# Fitting an antibody to a GrpB family protein

How does a binder grip a surface where acids, bases and greasy side chains lie side by side? Burying a charge costs it its water, so nonpolar packing must be balanced with polar partners. Our site, on a GrpB family protein from Mesotoga, poses this problem across helices, loops and a strand.

Target: MRGKPVIVEEYSTAWPRLFKEEAERISASLNELQKTIEHIGSTAVPGLQAKPVIDIMIGVSSLEQADSCVPSIERTGYLYSPEHEDSMPERRYFERSGSEIYYHVHMVVFGSKFWKEHIFFRNYLR

Starting antibody Fv: VH: EVQLQESGTELVKPGASVKISCKASGYTFTYYNMHWVKQRPEQGLEWIGYINPSSGSTKYNEKFKVKATLTADQSSSTAYMQLNSLTSEDSAVYFCKRRTLESGEPDYWGQGTTLTVSS VL: DIELTQSPSSLSASLGGKVTITCKASQDIYDVLGWYQHKPGKGPRLLIHYASDLQPGIPSRFRGSGSGRDYSFSISNLEGGDIATYYCLQFFDGFTFGGGTKLEIK

Here is the predicted structure of the unmutated complex.
Amino acid sequence: MRGKPVIVEEYSTAWPRLFKEEAERISASLNELQKTIEHIGSTAVPGLQAKPVIDIMIGVSSLEQADSCVPSIERTGYLYSPEHEDSMPERRYFERSGSEIYYHVHMVVFGSKFWKEHIFFRNYLR
Amino acid sequence: EVQLQESGTELVKPGASVKISCKASGYTFTYYNMHWVKQRPEQGLEWIGYINPSSGSTKYNEKFKVKATLTADQSSSTAYMQLNSLTSEDSAVYFCKRRTLESGEPDYWGQGTTLTVSS
Amino acid sequence: DIELTQSPSSLSASLGGKVTITCKASQDIYDVLGWYQHKPGKGPRLLIHYASDLQPGIPSRFRGSGSGRDYSFSISNLEGGDIATYYCLQFFDGFTFGGGTKLEIK
């Protein structure tokens, strides 16, 4: 666990920039294996109060490809967290803490149910 | 704003080599792969390859593996493509193109470099 | 390398009409395919990516569909500004352009 509570905050205009900077770091380590990288979750919705968690969704071509990316994601400072895969086998999950922000990476198959639902929900709220 | 500025039009003789440049600005050069594309009126668009500017890693279309060499200079934020042993088949417009990250993100291309190989 | 067979190589249509272009891949590419418009003197313009996702600012009369190996692109309510060459591009493994379709409007 990260060691401190995370509380809801007012929307920060820094959240899109923090997402972009992080997506750039991750993309450089994946070298075209990712099909896209998306900002999802509450911090991806301008004006919405949210816990300061940047949720990043990475689309790949298969779960086998997702497994092959684990070392590359960990090299960028993420901790691979497989503990919920029994209940969510379609996702690979990673966490990283910044100084005042948390980053969650959700690696899933591009175009899967998980992918579509999270993109649809984000776009609906925007 | 993201811009990709290519070197100007080149007129060269058969058998020579040429080095086309693509200077990037408005973003962190090392975070995005740079792709190169050949365009000829009768043959359309052909992908040449890409370079990862942070690592120097490259991947080529097999057709171009001997013809083209991709390099990048981090200090000047410039990608290069060298074409060797030029023939008339190399006369074309050459584009650099930056990798996109997000769906819906603008697709960024250089303006194109016209290469004419004439005897 | 992944091959893309784009059909037809050229076509003519009337203003206000509809055209359909197809692109067949040599293997599954999992919707990792874009559709580009190319006009002389300009760089290629991305219209559709991930097989069916319309780019911001592109009119909804442009449409992409398909899956697996078989993909389609259509333009409805054709306008003079649609005169161009159109390409599919796979970016699942490396990049491969289709052969292109030259569109003329009578």

All structures and binding effects here are computational predictions, with no experimental measurement behind them. Numbering is sequential along each chain. Binder residues carry VH or VL; the rest are the target's. Each variant is built on, and compared with, the baseline, the best design so far.

## CDR-H3 and CDR-L1

Q: After VH R99Y, VH E102Y and VL Y30D, how well does the antibody bind?

A: Far less well, by prediction. In the baseline, VH Arg99 forms a salt bridge with Glu32, and VH Glu102 with Lys20. Tyrosines can form neither, but the variant has no reliable pose, and we cannot apportion blame.

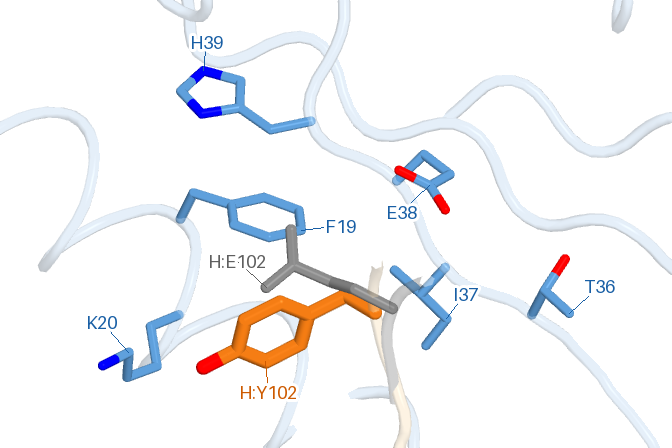
VH E102Y near Lys20, Ile37 and Glu38, with the old side chain gray, the new one orange and target residues blue. Throughout, dashed lines are the polar contacts of just the one model drawn; some don't hold up in repeat predictions, and the text doesn't count them.

Q: Is VL Y30D alone favourable?

A: No, it is predicted to be highly unfavourable, again without a trustworthy pose. VL Tyr30 only grazes Phe110, so contacts hardly explain this. A charge may be unwelcome beside that ring, and this substitution could account for the previous loss by itself.

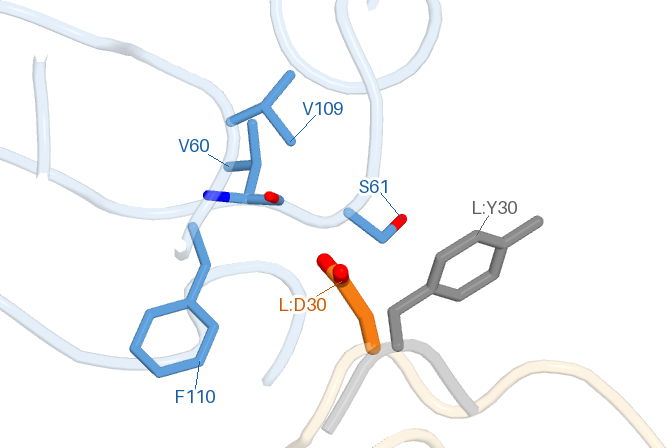
VL Y30D near Ser61 and Phe110, overlaid on the baseline pose.

Q: What consequence do VH R99K, VL Y30F and VL F91H have?

A: Essentially none for predicted binding, so the baseline stays. VH Lys99 keeps the Glu32 salt bridge and hydrogen-bonds to Ser27 instead of the Gln34 and Lys35 backbone. Both new VL rings make only glancing contact, as before, and the VL Tyr30 hydroxyl appears dispensable.

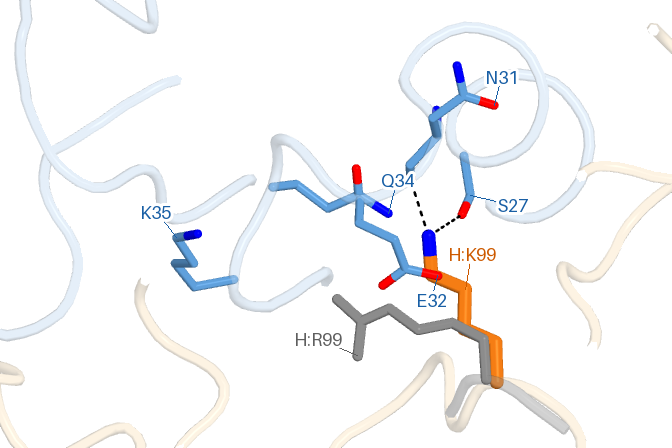
VH R99K near Ser27, Glu32 and Lys35.

Q: What is the outcome of VH S103Y?

A: A large predicted reduction. VH Ser103, in CDR-H3, hydrogen-bonds to Glu38 through its side chain and to Thr36 and Glu38 through its backbone. No dependable pose emerges with tyrosine, whose ring may be too bulky here.

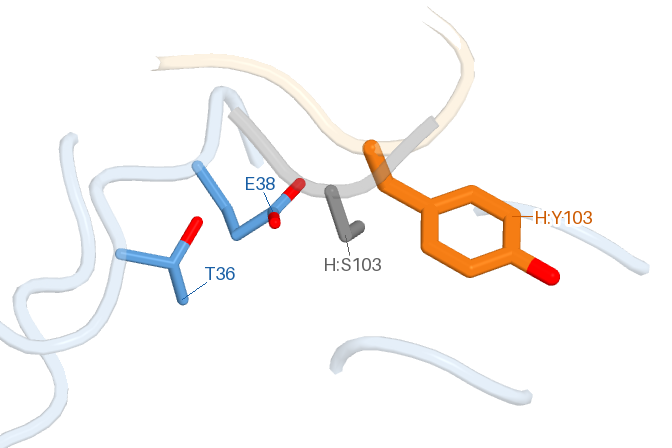
VH S103Y near Thr36 and Glu38, overlaid on the baseline pose.

Q: How does the antibody bind with VH R99W and VH E102S?

A: Probably better, and this becomes the baseline. The pose shifts: VH Trp99 packs against Lys35 and preserves the backbone hydrogen bonds, while VH Ser102 bonds to the Ile37 backbone. The Glu32 and Lys20 salt bridges go, but so does a likely repulsion between VH Glu102 and Glu38. Either substitution could drive the gain.

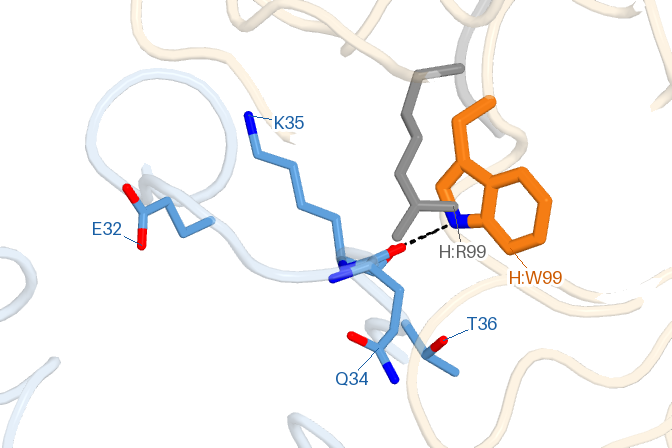
VH R99W near Glu32, Gln34 and Lys35.

Q: Does VH G104L favour binding?

A: No, the prediction is much worse. Neither residue at this CDR-H3 position holds a steady target contact, yet VH Asn33 loses hold of Lys35 and VH Tyr31 its bond to Ser27. Replacing flexible glycine may strain the loop in this setting.

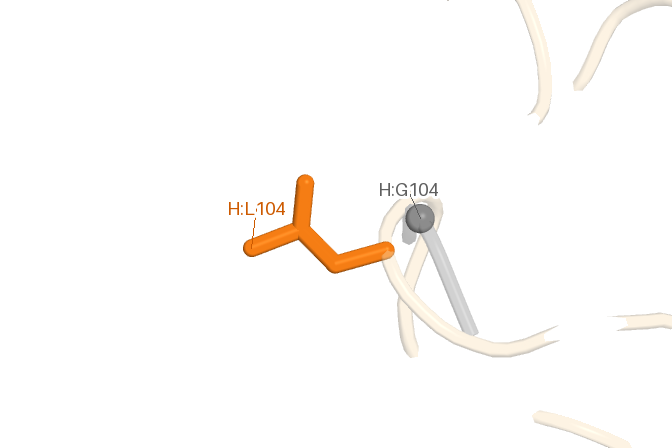
VH G104L, with the baseline binder overlaid on the new pose and no target residue near enough to draw.

## CDR-H2 and its neighbours

Q: What does VH S57A do to binding?

A: Little, by prediction, and the baseline stands. Alanine rests against Asn31 just as serine does, suggesting the hydroxyl is unnecessary. Nearby, VH Tyr50 loses its hydrogen bond to the Leu33 backbone at no evident cost.

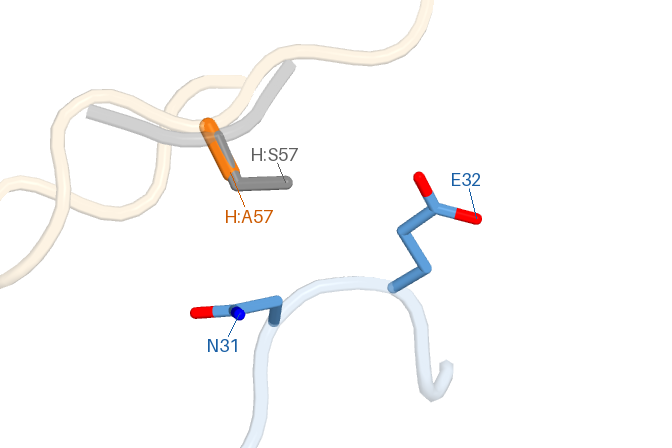
VH S57A beside Asn31 and Glu32.

Q: What comes of combining VH Y50V, VH W99Q and VH G104L?

A: A predicted improvement, and all three carry forward. VH Val50 makes nonpolar contact with Leu33, where tyrosine lay against Glu32. VH Gln99 still packs against Lys35, without tryptophan's backbone bonds, and VH Ser102 now bonds to Glu38.

VH Leu104, costly alone, now lies against Arg122 and Arg126. Perhaps the smaller residues at VH 50 and 99 let the antibody settle where leucine is useful.

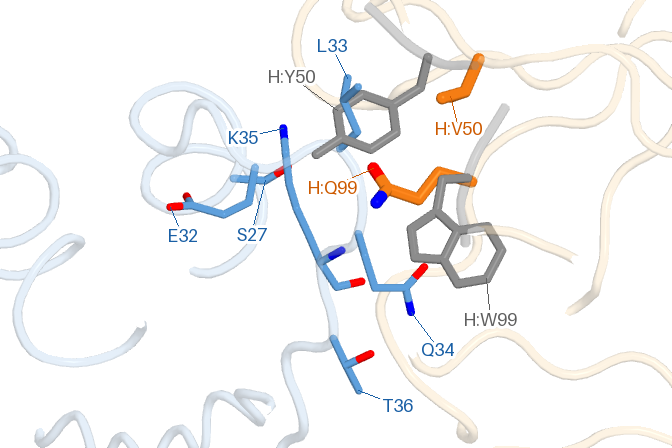
VH W99Q and VH Y50V near Glu32, Leu33 and Lys35.

## The central strand and adjoining loop

Q: After VH S102A and VL F95L, how strong is binding?

A: Probably far weaker. VH Ala102 has no hydroxyl to offer Glu38, and VH Leu104 slips off Arg122. In CDR-L3, VL Leu95 gives up phenylalanine's faint contact with Gln34. The lost hydrogen bond is a plausible cause, but is not tested alone.

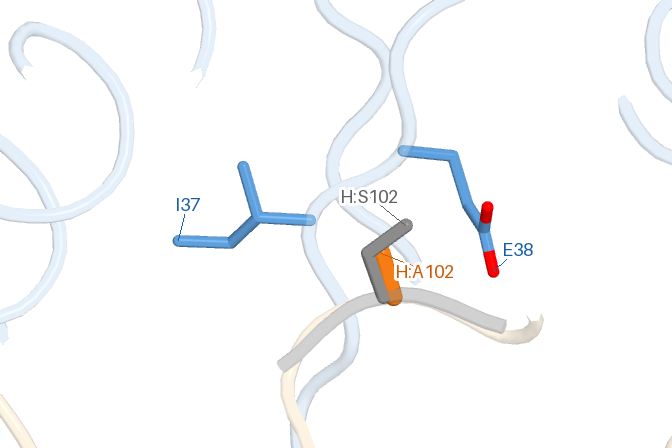
VH S102A beside Ile37 and Glu38.

Q: Is VH N33D a favourable change?

A: Yes, by prediction, and it joins the baseline. In CDR-H1, VH Asn33 hydrogen-bonds to the Leu33 backbone; aspartate instead packs against Lys35 and forms a salt bridge with it. A nearly identical shape with a complementary charge likely explains the gain.

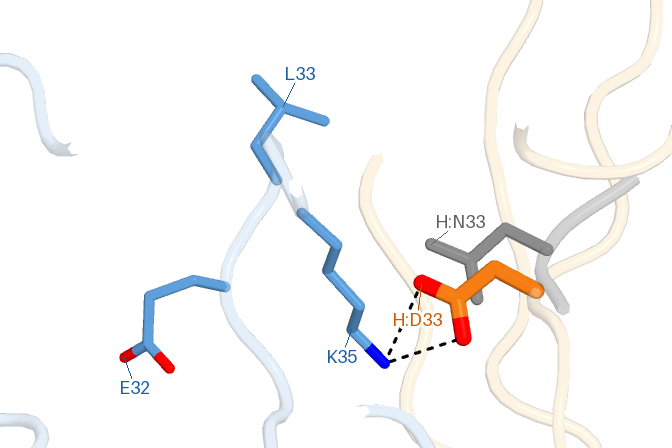
VH N33D near Leu33 and Lys35.

Q: What effect does VL F95M have?

A: Computed binding is about unchanged, so phenylalanine stays. In this baseline its ring packs against Leu33, whereas methionine merely brushes Gln34. That packing seems to contribute little.

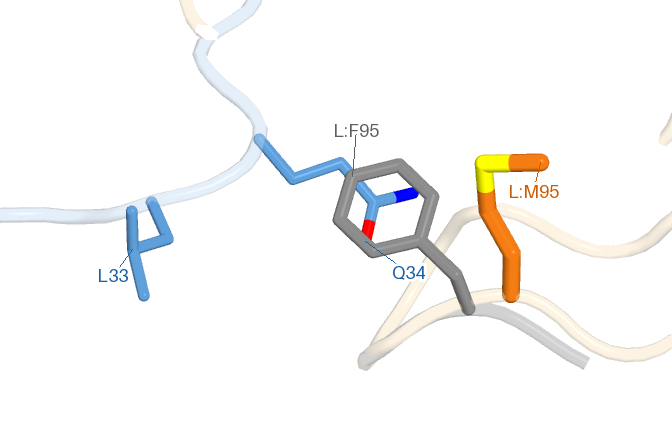
VL F95M near Leu33 and Gln34.

## CDR-L2 and the loops around it

Q: What results from VH S102K, VH L104A and VL Y50E?

A: A steep predicted reduction, with no credible pose. The substitutions remove the hydroxyls of VH Ser102 and VL Tyr50, both bonded to Glu38. They also remove VL Tyr50's ring from Trp115 and Ile119, and VH Leu104's bulk from the arginines. The new glutamate might repel Glu38, though we cannot separate these causes.

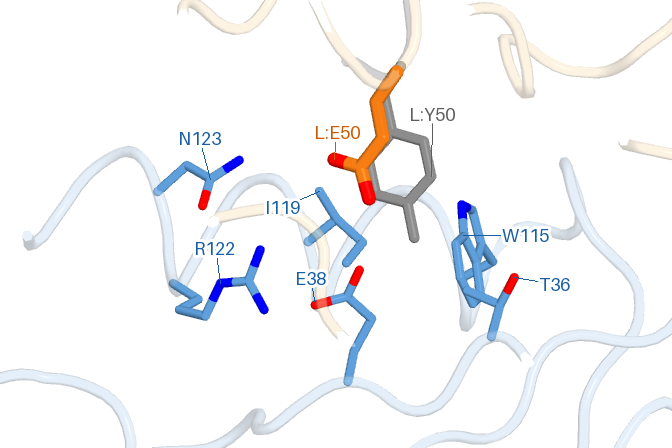
VL Y50E near Glu38, Trp115 and Ile119, overlaid on the baseline pose.

Q: How well does the antibody bind after VL D53N?

A: Probably about as well, leaving the baseline in place. VL Asp53 hydrogen-bonds to Asn123, while asparagine only skims Asn123 and Ile119. An exposed bond competes with water and may be worth little.

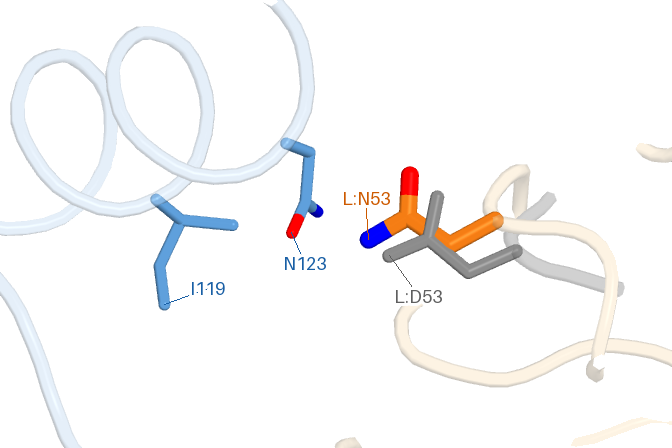
VL D53N near Ile119 and Asn123.

Q: Are VH Y32N, VH S102T and VL G94A favourable together?

A: No, predicted binding falls sharply. VH Asn32 loses tyrosine's packing and hydrogen bond with Glu24. VH Thr102 keeps the Glu38 bond and adds contact with Phe19, while VL Ala94 gains a backbone bond to Gln34. Losing the tyrosine is the obvious suspect, although either added methyl group could strain its loop.

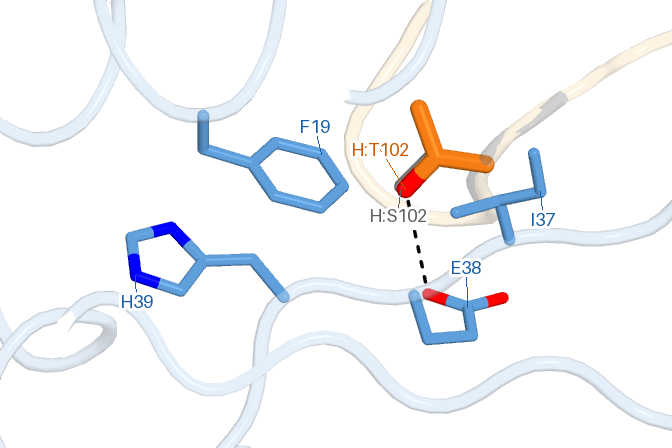
VH S102T near Phe19, Ile37 and Glu38.

## What this target wants

The best design carries VH N33D, Y50V, R99Q, E102S and G104L, with VL unchanged, and is predicted to bind far better than the start.

Final design: VH: EVQLQESGTELVKPGASVKISCKASGYTFTYYDMHWVKQRPEQGLEWIGVINPSSGSTKYNEKFKVKATLTADQSSSTAYMQLNSLTSEDSAVYFCKRQTLSSLEPDYWGQGTTLTVSS VL: DIELTQSPSSLSASLGGKVTITCKASQDIYDVLGWYQHKPGKGPRLLIHYASDLQPGIPSRFRGSGSGRDYSFSISNLEGGDIATYYCLQFFDGFTFGGGTKLEIK

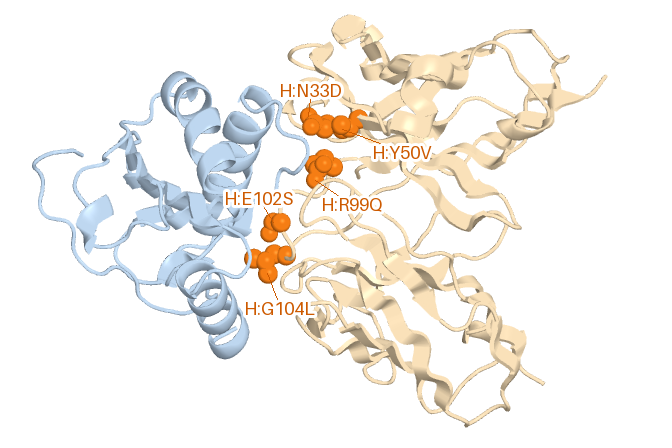
The final complex, with the target pale blue, the binder pale orange and substituted side chains as orange spheres.

The predictions favor an acid at VH 33 facing Lys35, and hydroxyls around Glu38: small serines at VH 102 and 103, and VL Tyr50, which also covers Trp115 and Ile119. VH Leu101 pairs its backbone with Ile37, and VH Tyr32 holds Glu24, though neither is tested alone. Leucine at VH 104 suits Arg122 and Arg126 when accompanied by VH Val50 and VH Gln99.

They favor keeping an aromatic ring at VL 30 beside Phe110, and allow conservative changes at VH 57, VL 53 and VL 95. Avoid aspartate at VL 30, bulk at VH 103, and assuming that a substitution behaves the same in every background.